A histidine sits in the middle of this binding site, ringed by greasy side chains and small alanines. It can stack, hydrogen-bond or simply fill space, so a binder has to decide what to set against it. Arginines lie further along the same target helix. The target is Gp087 from Waedenswilvirus, possibly just one domain of it, and the binder is an 88-residue helical miniprotein.

Target sequence: MSQIQEVELSIEQAQALIKRGEQALKLADNKDFKELVLDGYLVNEASRLARLSADFTLDPQVRSEVLLMVQAIGCFHTYMRNIIRQGDMAKRDLTAAQETLQELHEEE
Starting binder sequence: MRFTEEEREQLRALVNLLGSPGEMEVPIQQILDIVENGGDIDDLERAVDAYIEEEEEEAGDDPFDQVLIKALRPLRDLLEEIREEREQ

Co-folded model of the target and the binder:
């Protein structure tokens, strides 16, 4: 694979990551998603479950199951943040790759 | 020990909201390490406050980062509650 072909592949890969990040931001801009998922699930329900998992009057097995639900919320939140972060990083990679491609074409 | 076992379990549950097991950001892992290793309330409060300040400076229009800041509120509330109980 030539240097030009390698840089063109990296551009395509960066563009795909940017698109995924844009999809996540568009989803998060939806009013129902904000209400039900961002505020409802990731903040209000998560806080309720975290406090419930530390309630020592509950059966220890029930507390363990609630803690798993708390961890699942954290995993989902991290998953979505990583998509957006990777998109943001890919914007910088795209700019660098486009400059490199232009330099390689000008050398020919 | 500076936190009771009950306090530590409550703090751990709230910190687990901030990340994924095995994939926690470095500042969140530092907070969790303080909780797990019996750090004191002053160390934990400083770590949480530093993280909130950093996130507020770095948060742009990303709604998931802004949700993270809101999710740190219950942790700060618990630390204030613990401090108030000890100052009685």

The histidine is H77, and the arginines are R81 and R85. In the starting model, binder F64 packs against H77 and the pocket around it, V67 sits beside F64, and helix 1 runs along target A46, A50 and A54. Every structure and binding outcome here is a computer estimate; none has been measured.

Each round tests mutations on the template, the best design so far. Mutations are carried forward only when predicted binding improves.

Round 1: G19A/A71N

G19, in the loop after helix 1, lightly touches target G74, C75 and T78. A71, on helix 4, has no steady target contact. It is G19A/A71N whose consequences are reported here: predicted binding improves, and both mutations join the template. A19 still makes only light contact, while the N71 side chain hydrogen-bonds to the backbone of target L42. That new polar contact may help, but the pair is not separated.

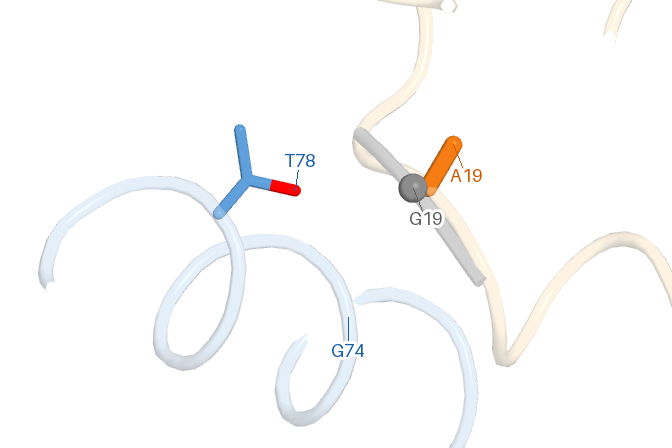
G19A near target G74 and T78, with the old side chain gray, the new one orange and the target blue. These views use one predicted model apiece and draw its polar contacts as dashes; some don't hold up in repeat predictions, and the text doesn't count them.

Round 2: S20A

Loop residue S20 packs on target C75 and T78, and its backbone hydrogen-bonds to T78. Applied to this binder, S20A is predicted to be neutral for binding the target, so the template keeps S20. A20 retains the packing and the backbone bond. The lost hydroxyl was probably contributing little.

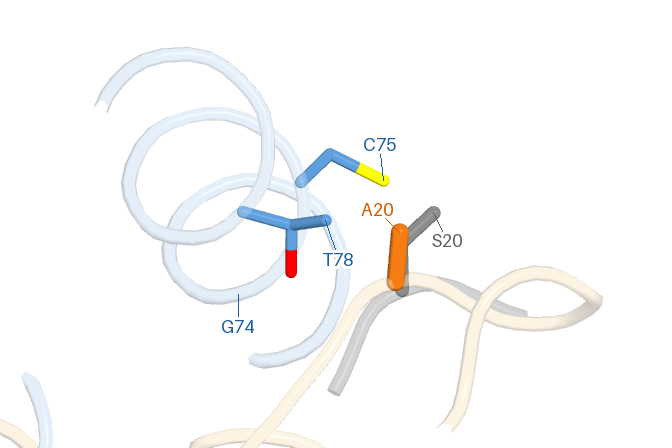
S20A beside target G74, C75 and T78.

Round 3: P63M/V67F

Both residues are on helix 4. P63 packs on target A28 and L38; V67 packs on L38, L42, V43 and H77. The complex with the P63M/V67F variant is predicted to bind far less tightly than the template, which stays unchanged. Neither new side chain can be placed reliably. Both are larger than what they replace, so crowding is a plausible cause, though the round cannot say which matters more.

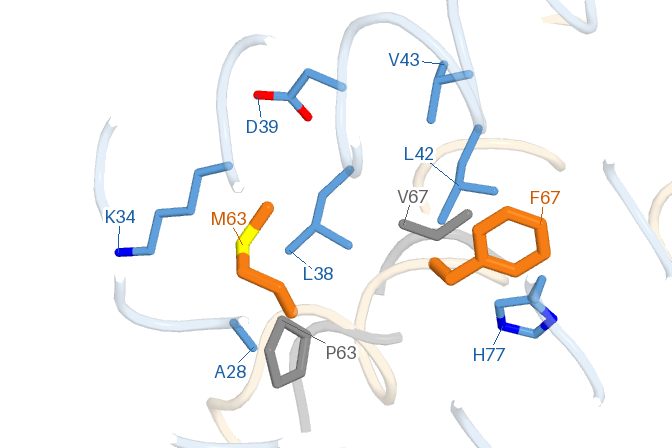
P63M and V67F near target A28, K34, L38, D39, L42, V43 and H77.

Round 4: E55W/N71V

E55, on helix 3, lightly touches target R81. N71 is the residue that hydrogen-bonds to the backbone of L42. It is E55W/N71V whose consequences come next: predicted binding worsens, and the template stands. W55 has no steady target contact, and V71 packs on V43 instead of making the hydrogen bond. Losing a negative charge near an arginine and a polar contact could both hurt; the round doesn't separate them.

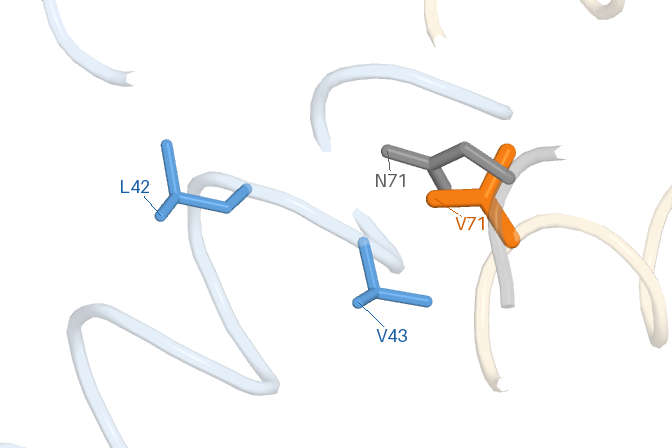
N71V near target L42 and V43.

Round 5: S20G/V67W

S20 again packs on C75 and T78, and V67 again packs on L38, L42, V43 and H77. Applied to this binder, S20G/V67W is predicted to be strongly detrimental to binding the target, and neither mutation is kept. Neither residue is placed with confidence. Tryptophan is much larger than valine, so crowding is again a reasonable guess, but glycine's flexibility in the loop could contribute.

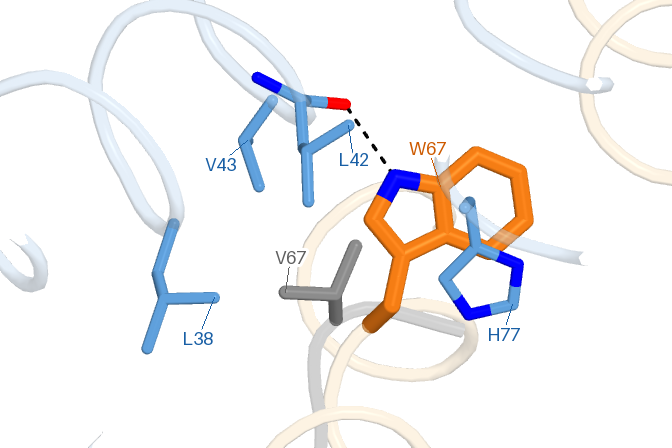
V67W near target L38, L42, V43 and H77.

Round 6: F64E

F64 reaches more of the target than any other binder residue: A28, F33, L38, L42, H77, M80 and I84. Its backbone also hydrogen-bonds to H77. The complex with the F64E variant is predicted to bind far less tightly than the template, which is retained. No reliable placement emerges for E64. The likely reason is that a charged side chain is a poor match for a largely greasy pocket.

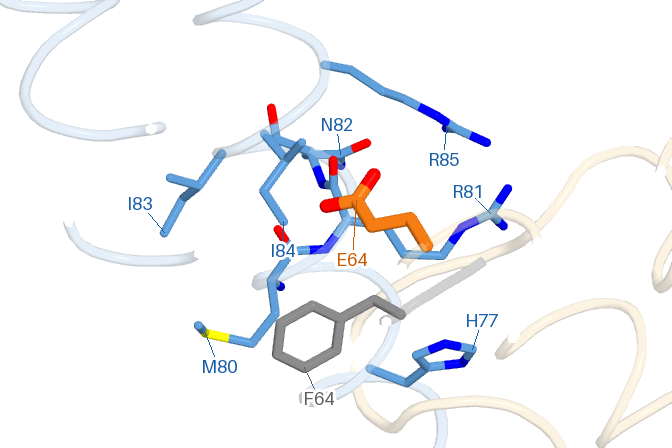
F64E laid onto the earlier design's pose, near target H77, M80, R81, N82, I83, I84 and R85.

Round 7: E6Q

E6, on helix 1, packs on target F56, a loop residue at the edge of the site. It is E6Q whose consequences are reported now: predicted binding holds, and E6 stays in the template. Q6 packs on F56 just as E6 does. The two side chains are similar in size, so the charge itself seems to matter little here.

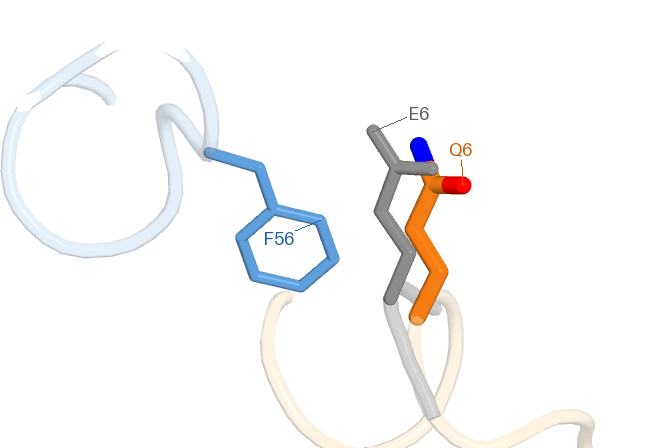
E6Q beside target F56.

Round 8: L14A/E23D

L14, on helix 1, lightly touches target A50. E23, in the following loop, packs on T78. Applied to this binder, L14A/E23D is predicted to be neutral for binding the target, and the template is unchanged. A14 loses steady contact, and D23 only grazes T78 and N82. Nearby, L17 gives up V70 and picks up S47. The contacts being trimmed were modest, which may be why little changes overall.

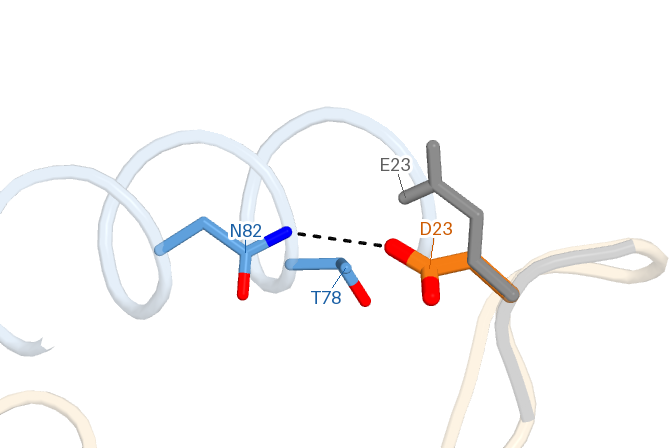
E23D near target T78 and N82.

Round 9: F64L

This round returns to F64 and its broad set of contacts, now with a smaller greasy side chain. The complex with the F64L variant is predicted to bind about as tightly as the template, which keeps F64. L64 packs on fewer residues, A28, M80 and I84, but retains the backbone hydrogen bond to H77. Greasy character appears to count for more here than an aromatic ring.

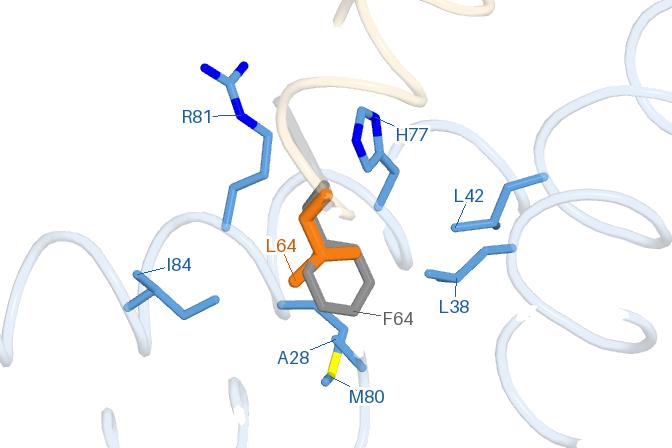
F64L near target A28, L38, L42, H77, M80, R81 and I84.

Round 10: L17W/E55D

L17, on helix 1, packs on target A46, V70 and I73. E55 lightly touches R81. It is L17W/E55D whose consequences follow: predicted binding worsens, and neither mutation is kept. W17 holds V70 but swaps A46 and I73 for G74 and H77, while D55 makes no steady contact. The larger ring may fit less well, or the shorter acid may fall short of R81; the pair leaves this open.

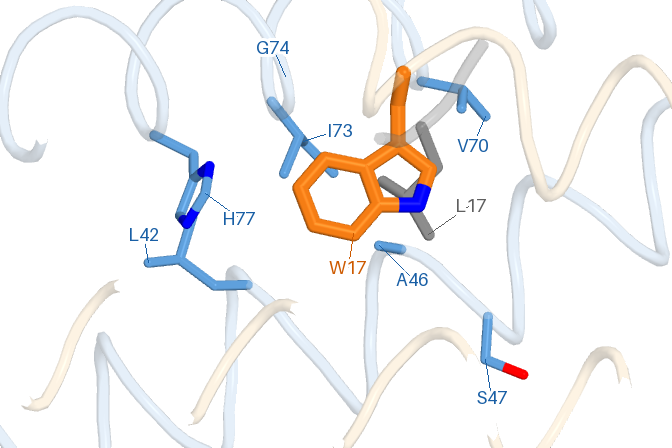
L17W near target L42, A46, S47, V70, I73, G74 and H77.

Round 11: F64D

F64 is tested once more, this time with a short acidic side chain in place of the ring that packs around H77. Applied to this binder, F64D is predicted to be severely detrimental to binding the target, so F64 remains. D64 has no dependable placement. As with glutamate, a negative charge probably suits this greasy pocket badly.

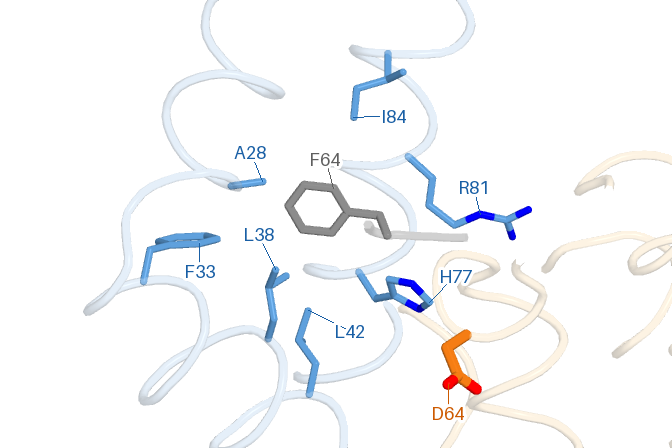
F64D laid onto the earlier design's pose, near target A28, F33, L38, L42, H77, R81 and I84.

Round 12: L68Y

L68, next to V67 on helix 4, only lightly touches target H77 and R81. The complex with the L68Y variant is predicted to bind far more tightly than the template, and Y68 is carried forward. Y68 now packs firmly on both H77 and R81. A broad aromatic ring can plausibly pack well against a histidine ring and an arginine side chain. Some contacts elsewhere shift too, so the ring may not account for everything.

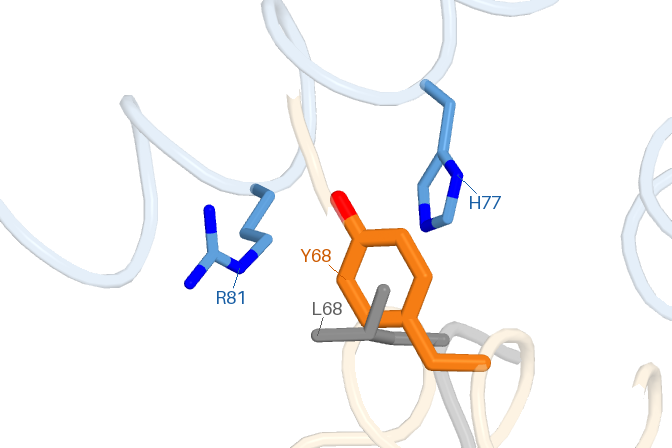
L68Y beside target H77 and R81.

Round 13: Q10L/P74I

Q10, on helix 1, packs on target A54; P74, on helix 4, packs on S47. It is Q10L/P74I whose consequences are reported here: predicted binding improves, and both mutations enter the template. L10 packs on A50 and R51, while I74 only grazes V43. A greasy side chain suits the alanine at A50, so L10 is the likelier contributor, but the pair was never split.

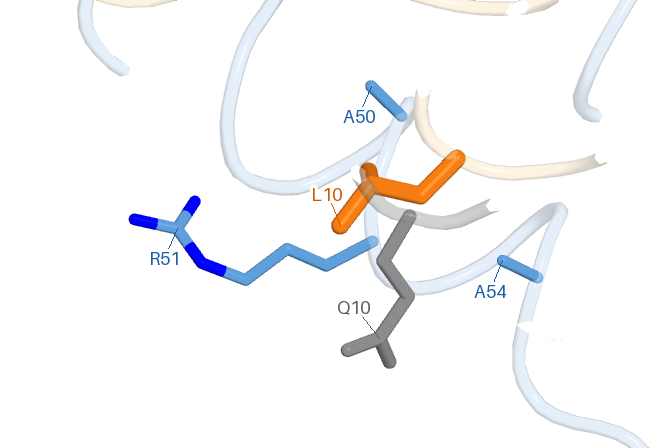
Q10L near target A50, R51 and A54.

Round 14: M1G/E6Q

M1 has no steady target contact, and E6 packs on F56. Applied to this binder, M1G/E6Q is predicted to be neutral for binding the target, and the template stays put. G1 also makes no steady contact. Q6 leaves F56 to pack on A54, and its side chain hydrogen-bonds to the A54 backbone. One contact seems to have been traded for another of similar worth.

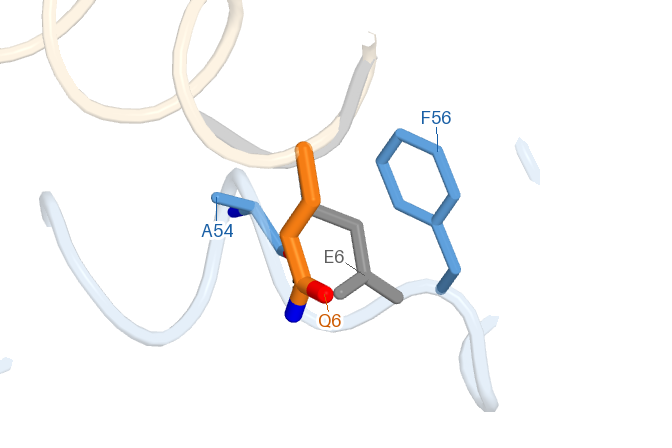
E6Q near target A54 and F56.

Round 15: A13W/V67Q

A13, on helix 1, packs on target A50. V67 packs on L38, L42 and H77. The complex with the A13W/V67Q variant is predicted to bind far less tightly than the template, so both old residues stay. W13 packs on S53 and L67 and hydrogen-bonds to S53; Q67 packs on L38 and V43 and hydrogen-bonds to D39 and the L38 backbone. These contacts look respectable and don't explain the size of the loss.

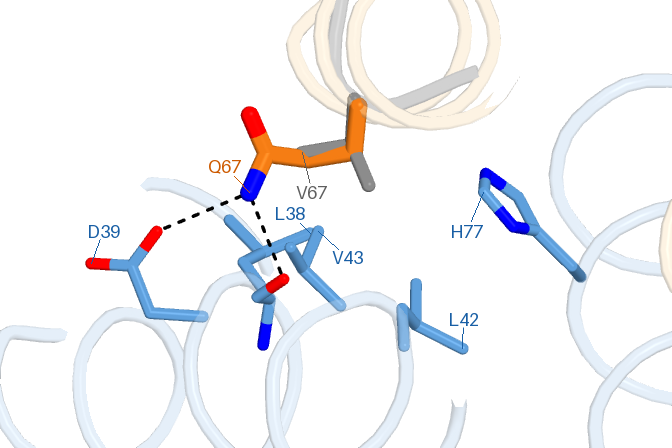
V67Q near target L38, D39, L42, V43 and H77.

Round 16: E6Q/S20A

E6 packs on F56; S20 packs on T78 and hydrogen-bonds to it. It is E6Q/S20A whose consequences close the series: predicted binding holds, and the template is unchanged. Q6 again moves to A54, with a hydrogen bond to its backbone. A20 loses the hydrogen bond but packs on both C75 and T78, which may offset the loss.

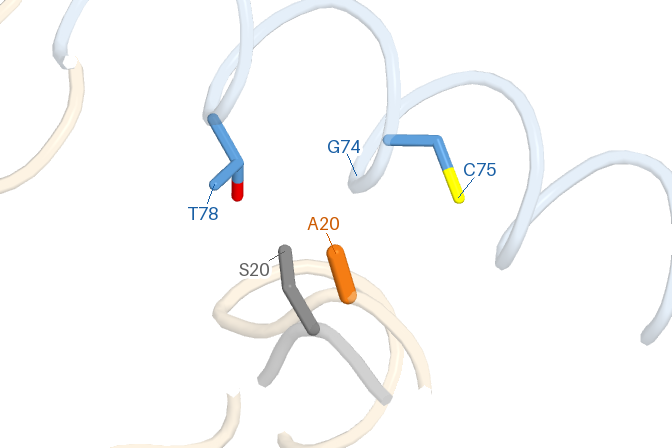
S20A near target G74, C75 and T78.

The overall best

The best design is the template from Round 13, carrying G19A, A71N, L68Y, Q10L and P74I. It is predicted to bind far more tightly than the starting design.

Final binder sequence: MRFTEEERELLRALVNLLASPGEMEVPIQQILDIVENGGDIDDLERAVDAYIEEEEEEAGDDPFDQVYIKNLRILRDLLEEIREEREQ

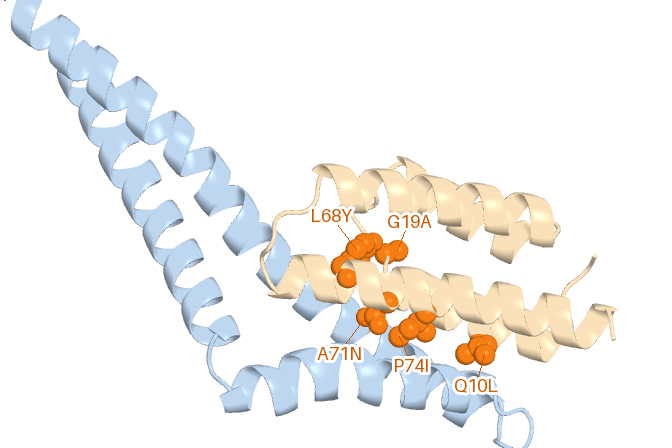
The whole final complex, with the target pale blue, the binder pale orange and the changed side chains as orange spheres.

What this target wants from a binder

The predictions favor a greasy side chain at position 64, facing the pocket around H77. Phenylalanine and leucine do about equally well there, while glutamate and aspartate are both heavily penalized. Next door, position 68 favors tyrosine over leucine, set against H77 and R81. These are the clearest lessons, because each mutation was tested alone.

Position 67 seems best left as valine: phenylalanine, tryptophan and glutamine all accompany large predicted losses, though always with a second mutation. Along helix 1, the predictions lean toward leucine at 10, near A50, and at 17, near A46, V70 and I73, again from paired tests. Asparagine at 71, reaching the L42 backbone, has similar support.

Acidic residues at 25, 55 and 65 form salt bridges with R81, R85 or both in the final model. Replacing E55 goes with weaker predicted binding twice, never in isolation, so keeping it is the cautious choice. Positions 6 and 20 are more forgiving: glutamine and alanine, respectively, are tolerated. Above all, avoid putting charge into the H77 pocket, and be wary of adding bulk beside it.